The target is the PX domain of sorting nexin-3 from Mycosarcoma maydis. PX domains are best known for recognizing phosphoinositide lipids in membranes. The site spans a target helix and the loops beside it, including a proline-rich stretch and the start of the chain.

Target sequence: NFLEVEVRSPLTHGVGRKMYTDYEIVTRTNIPAFKLRYSSVRRRYSDFEYFRDILERESTRVNIPPLPGKVFTNRFTDEVIEARREGLERFLQVVAGHPLLQTGSKVMAAFLQDSGWS

Starting design, a 65-residue minibinder: QSRRRIEFGSPEWMLAVLEDWLELVEAQAAADEERGASAEERRGRRRRIRWLENEIAHYRELLAQ

The two are predicted to dock like this:
Amino acid sequence: NFLEVEVRSPLTHGVGRKMYTDYEIVTRTNIPAFKLRYSSVRRRYSDFEYFRDILERESTRVNIPPLPGKVFTNRFTDEVIEARREGLERFLQVVAGHPLLQTGSKVMAAFLQDSGWS
Amino acid sequence: QSRRRIEFGSPEWMLAVLEDWLELVEAQAAADEERGASAEERRGRRRRIRWLENEIAHYRELLAQ
């Protein structure tokens, strides 16, 4: 079995206070819990926050990794965006690979593959 | 070549992911001064390094048994 998750292709949207960056999450897998062998969805930082909150509430014996920290200044520089990309990618790899989350985590499959997340 | 022998989700797989992640965060921490990273950013990076070191130690112990 395999699962490959990539976080890539940052795009910044909106103007002013409405500005945000989202990322493409590409998933390739042969694991039956995931409906699609290949998927691509876009997620923003607040989507990851919500997802992590769900995992933490539902996973009483799993040490869920912290997300990359919030940045209040210069959050749209290439350096901040890339540091987040790397951290979010590793976050997903760790949680997706965790044995206590794999068998029961419908929220994982939805987060990685469901275009209607939120 | 032998990359494909590591089974997804195994302790070996998890250790490899965690070690790669730690290397990345350490590189980010080393760059913090040049980037002008805030105190909060630096504290967050140190917190993540500690989390990673603890998880790596856990998996190394598992693999030693």
């Amino acid at each position: 079995n395999f699962l490959e998750v990539e976080v890539r292709s940052p795009l910044t949207h909106g103007v002013g206070r409405k500005m945000y960056t989202d990322y493409e999450i590409v998933t390739r897998t042969n694991i039956p819990a995931f409906k699609l062998r290949y998927s691509s969805v876009r997620r923003r930082y607040s989507d990851f926050e919500y997802f992590r909150d769900i995992l933490e509430r539902e996973s009483t014996r799993v040490n869920i990794p912290p997300l990359p920290g919030k940045v209040f200044t210069n959050r749209f520089t290439d350096e901040v965006i890339e540091a987040r990309r790397e951290g979010l990618e590793r976050f997903l790899q760790v949680v997706a690979g965790h044995p206590l989350l794999q068998t029961g985590s419908k929220v994982m499959a939805a987060f990685l593959q469901d275009s209607g997340w939120s | 070549q032998s990359r494909r022998r590591i089974e997804f989700g195994s302790p070996e797989w998890m250790l490899a992911v965690l070690e790669d992640w730690l290397e990345l965060v350490e590189a980010q921490a080393a760059a913090d001064e040049e980037r002008g990273a805030s105190a909060e950013e630096r504290r967050g990076r140190r917190r993540r390094i500690r989390w990673l070191e603890n998880e790596i130690a856990h998996y190394r112990e598992l693999l030693a048994q």

Every structure and binding effect described here is a computational prediction, not a measurement. Each candidate is compared with its parent, the best design so far.

At the start, the binder's first helix lays W13, M14, W21 and L24 along the target surface from E86 to H98. Its second helix sets R48, W51 and E55 against the target loop from N63 to P68. Binder loop residue F8 touches target F2, L3, A96 and G97.

L24W has no real effect on predicted binding. The binder's leucine touches only target E86, whereas tryptophan also covers A83, G87 and R90 and hydrogen-bonds to E86. Elsewhere, binder M14 loses target G97. The broader contact brings no net gain, and the parent stays.

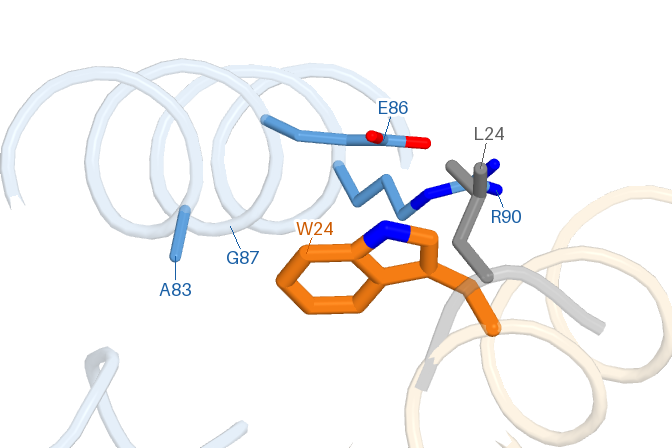
L24W beside target A83, E86, G87 and R90, with the old side chain gray, the new one orange and target residues blue. Throughout, dashed lines are the polar contacts of just the one model drawn; the text counts only contacts that most of the models share.

The binder bearing R48F underperforms the parent in the prediction. Arginine lies against target P66 and P68 and hydrogen-bonds to the backbone of L67. With phenylalanine, no reliable binding arrangement emerges. A rigid ring may fit poorly beside this loop.

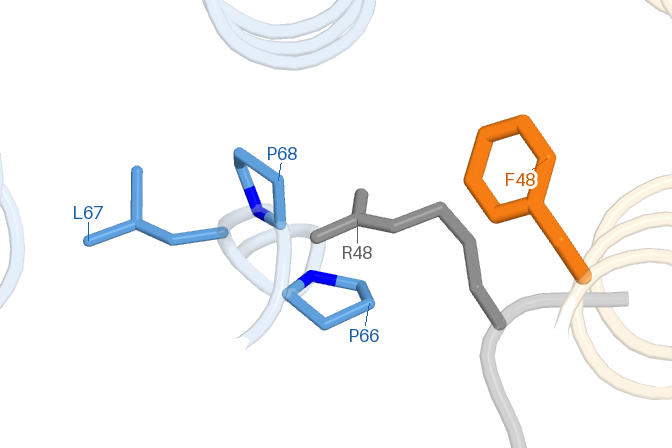
R48F beside target P66, L67 and P68.

For this binder, F8L greatly helps predicted binding. Leucine keeps target F2 and L3 but gives up A96 and G97. Binder E40 gains target F72, while M14 loses V94 and G97, and W51 loses its hydrogen bond to N63. These contacts do not readily explain the gain, though a smaller side chain may let the binder settle differently. This candidate becomes the parent.

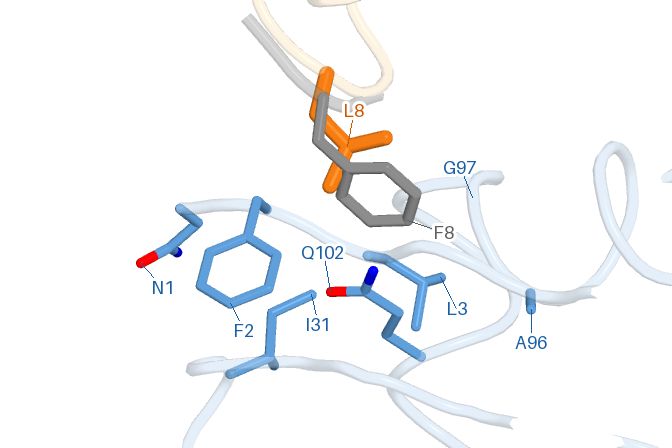
F8L among target N1, F2, L3, I31, A96, G97 and Q102.

My read on E41I is a probable loss in predicted affinity. This glutamate in the binder's second helix rests against target V71, while isoleucine finds no lasting contact. Binder W21 also loses target F91. A greasier residue is not automatically a better partner for valine, and this branched one may lack the reach.

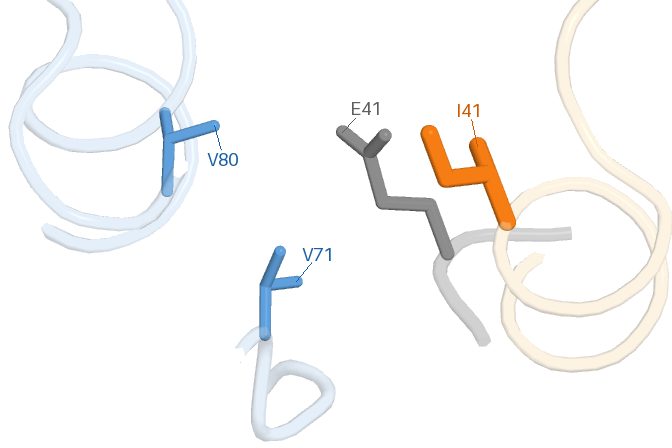
E41I near target V71 and V80.

D20Y sharply weakens predicted binding. The aspartate, in the binder's first helix, only grazes target R90, yet the tyrosine candidate cannot be placed reliably on the target. Losing a negative charge near arginine could be responsible, as could the added bulk.

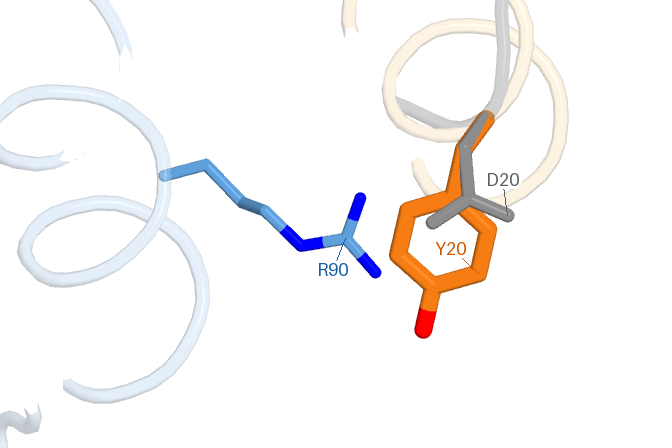
D20Y near target R90, with the candidate overlaid on the parent's pose.

The binder bearing M14L is predicted to perform like the parent. Methionine and leucine are hydrophobic and similar in size, and both rest against target H98. The parent keeps its methionine.

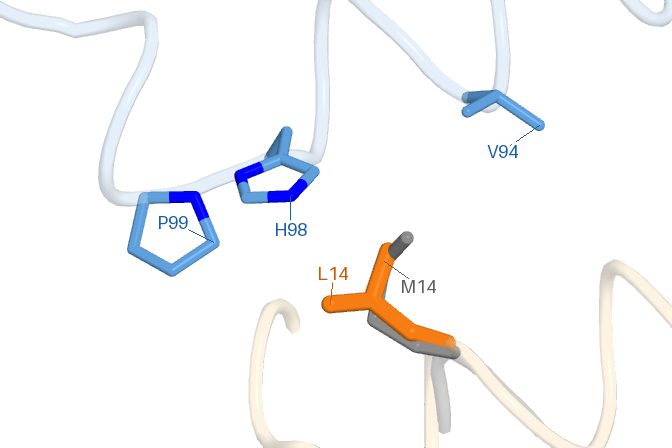
M14L beside target V94, H98 and P99.

L18K severely hinders modelled binding. The binder's leucine just brushes target V94, and with lysine the complex has no dependable arrangement. So slight a contact explains little. Leucine may instead support the binder's own hydrophobic packing, where a charge would be costly.

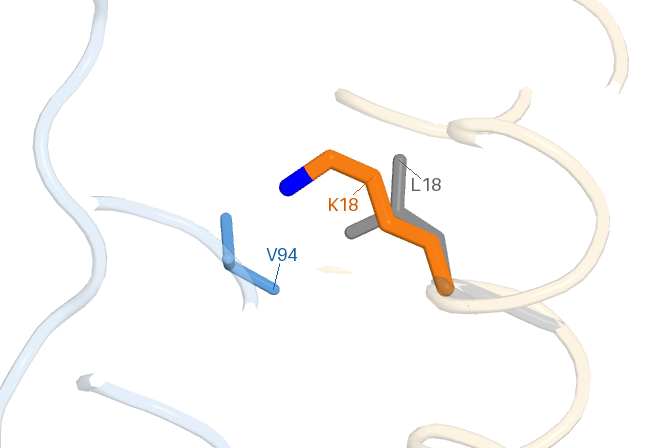
L18K near target V94, with the candidate overlaid on the parent's pose.

For M14F together with L24W, I read a probable gain in predicted affinity. Phenylalanine extends binder position 14 from target H98 to V94 and P99. Tryptophan spreads from target E86 across A83, G87 and R90, where glycine's lack of a side chain leaves room for a flat ring. Binder R48 gains target P66, and Q28 loses its hydrogen bond to E86.

L24W alone was neutral on an earlier parent, and M14F has no separate test, so the credit belongs to the pair. Both replacements are carried forward.

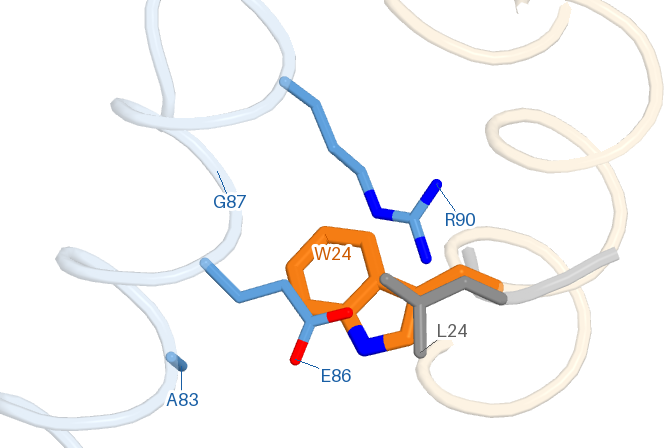
L24W, made together with M14F, beside target A83, E86, G87 and R90.

L18A greatly weakens predicted binding. Alanine loses the faint touch on target V94 and makes no other stable contact. Since this replacement adds no charge, charge cannot be the whole story at position 18. The losses with lysine and alanine both fit a need for hydrophobic bulk, perhaps to brace the binder.

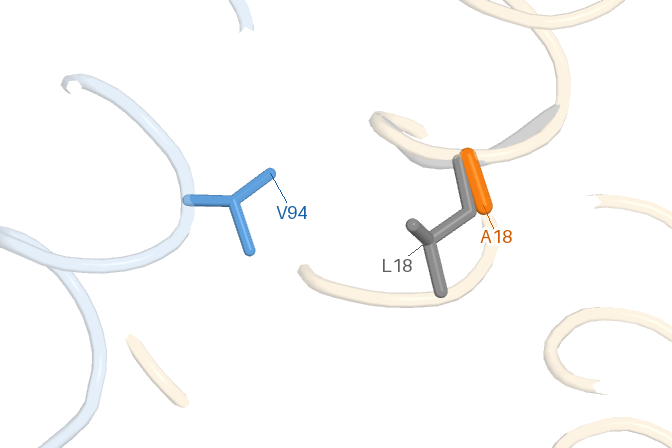
L18A near target V94.

The binder bearing F14A falls far below the parent in the prediction. The ring covers target V94, H98 and P99, and without it no convincing complex forms. Methionine, leucine and phenylalanine are all tolerated here, suggesting that this patch needs a sizeable nonpolar side chain.

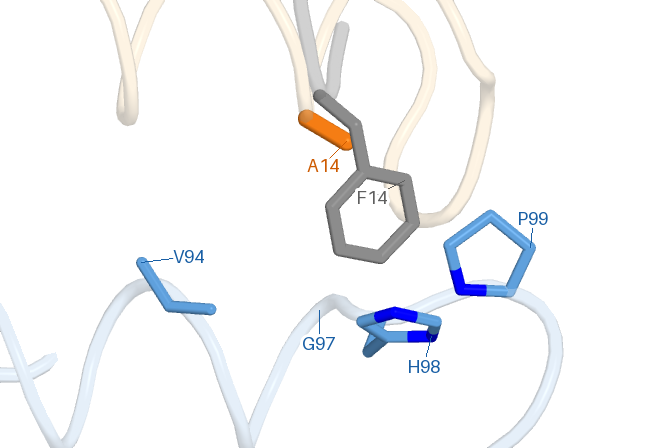
F14A beside target V94, G97, H98 and P99.

For this binder, combining F14T and W21D badly hinders predicted binding. The replacements remove both the ring on target V94, H98 and P99 and the ring on P65, R90, F91 and V94, leaving the binder's placement uncertain. Small polar residues probably cover these largely nonpolar surfaces poorly, but their separate costs are unknown.

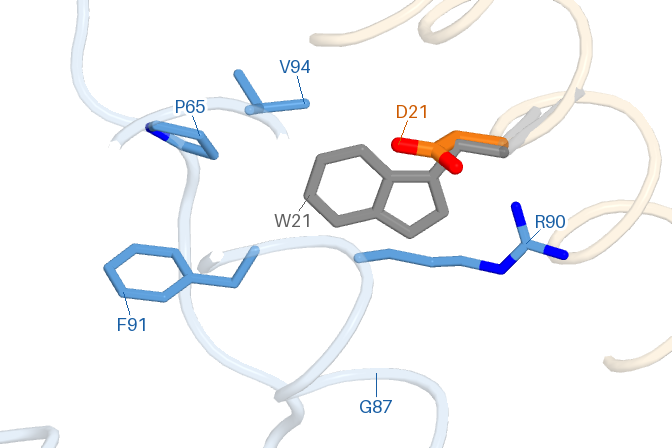
W21D, made together with F14T, near target P65, G87, R90, F91 and V94, overlaid on the parent's pose.

My read on W21F is that predicted affinity probably drops. Phenylalanine keeps target R90 and V94 but lets go of P65 and F91, while binder L8 picks up target L3. Being aromatic seems insufficient: tryptophan's larger ring system bridges the target's helix and its proline-rich loop.

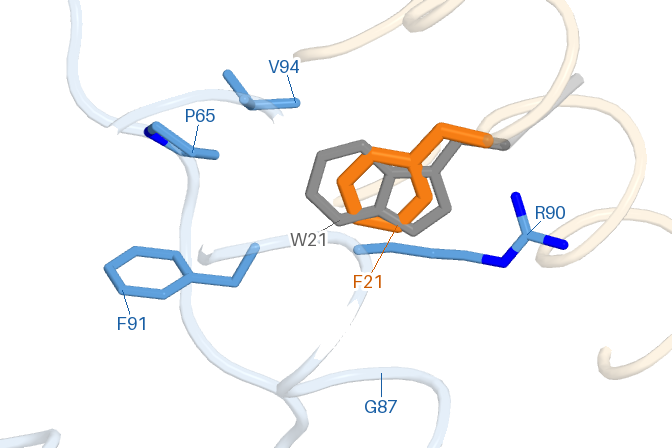
W21F among target P65, G87, R90, F91 and V94.

E55R weakens predicted binding by a wide margin. The binder's glutamate lies against target N63 and hydrogen-bonds to it, whereas the arginine candidate has no well-defined position on the target. Arginine is longer, oppositely charged and a donor rather than an acceptor, so it probably cannot reproduce that pairing.

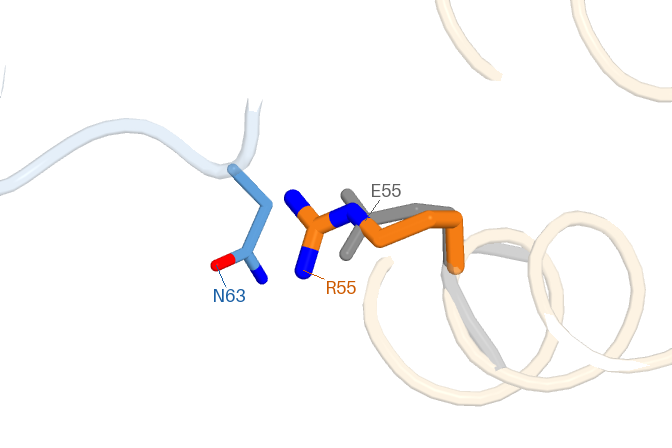
E55R near target N63, with the candidate overlaid on the parent's pose.

The binder bearing R48A outperforms the parent in the prediction. Arginine lies on target P66 and P68, while alanine only skims P66, so added contact is not the explanation. Alanine favors helices and may relieve crowding beside the loop, which would also fit the loss with phenylalanine. This candidate becomes the parent.

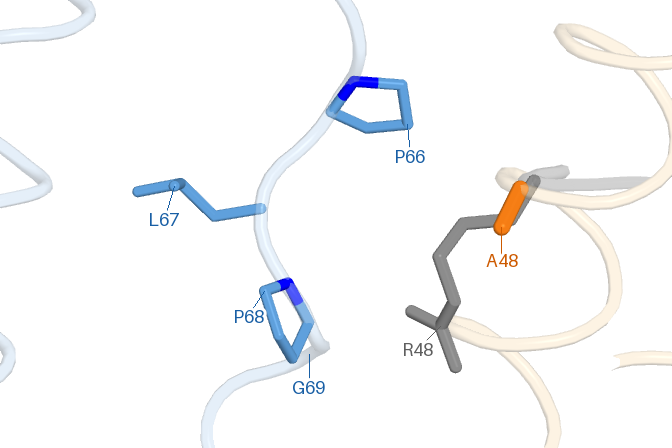
R48A beside target P66, L67, P68 and G69.

For this binder, L8F hinders predicted binding. Leucine touches target F2, while the restored phenylalanine shifts to L3, I31 and G97. As in the earlier comparison, leucine does better despite the ring's wider reach.

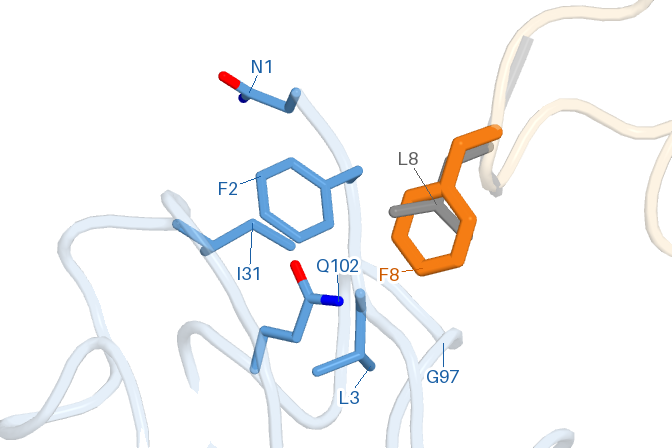
L8F among target N1, F2, L3, I31, G97 and Q102.

I read L8H as a probable loss in predicted affinity. Histidine gives up target F2 and touches G97 instead. Both rings tried at binder position 8 reach G97 and trail leucine, suggesting that a compact aliphatic side chain suits this corner better.

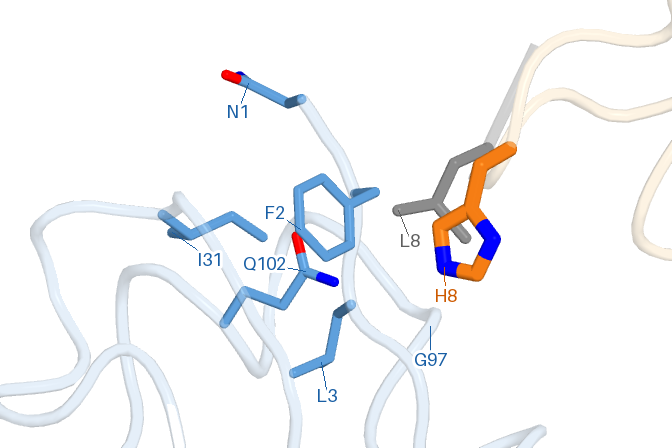
L8H among target N1, F2, L3, I31, G97 and Q102.

E55Y weakens predicted binding. Tyrosine rests against target N63 but loses glutamate's hydrogen bond to it. Binder W51 gains a hydrogen bond to N63, apparently without making up the difference. As with arginine, the result points to a preference for glutamate's carboxylate.

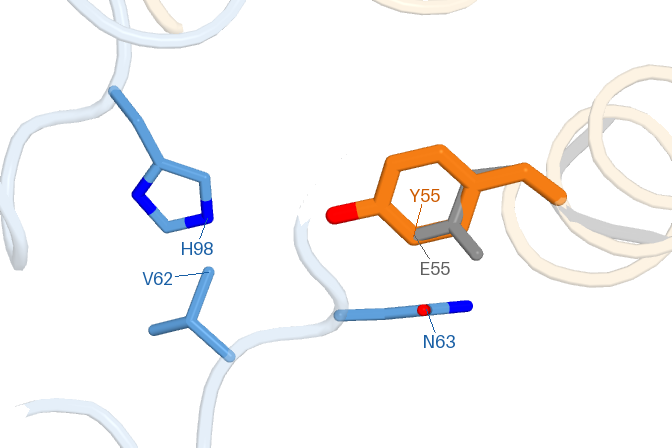
E55Y near target V62, N63 and H98.

The best design overall carries F8L, M14F, L24W and R48A. It is predicted to bind far better than the start, with a confidently modelled interface.

Final sequence: QSRRRIELGSPEWFLAVLEDWLEWVEAQAAADEERGASAEERRGRRRAIRWLENEIAHYRELLAQ

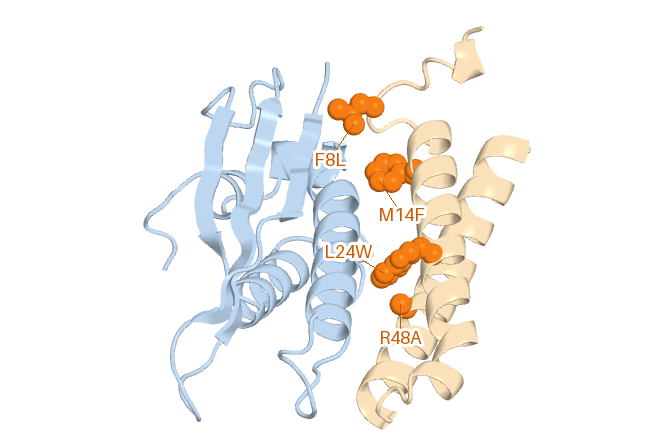
The final complex, with the target pale blue, the binder pale orange and the side chains that differ from the start as orange spheres.

Against this target, the predictions favor a broad hydrophobic face on the binder's first helix. Position 21 does best with tryptophan, spanning target P65, R90, F91 and V94. Position 14 needs a sizeable nonpolar residue against target H98 and P99, and F14 is favored in combination with W24, which covers target A83, E86, G87 and R90. Leucine is preferred at position 18 despite its minimal contact, and at position 8 beside target F2. Binder W13 on target G97 and W51 along N63 to P66 also contribute contacts, though neither is tested by replacement.

Around this face, the predictions favor keeping the binder's acidic residues. In the final model, D20 forms a salt bridge with target R90, E55 hydrogen-bonds to N63, and E41 rests on V71, while the untested E40 hydrogen-bonds to the backbone of F72. Position 48 does best with a small alanine. The predictions argue against shrinking positions 14, 18 and 21, putting lysine at 18, adding rings at 8 or 48, and trading the acids at 20, 41 and 55 for the hydrophobic, aromatic or basic residues tried there.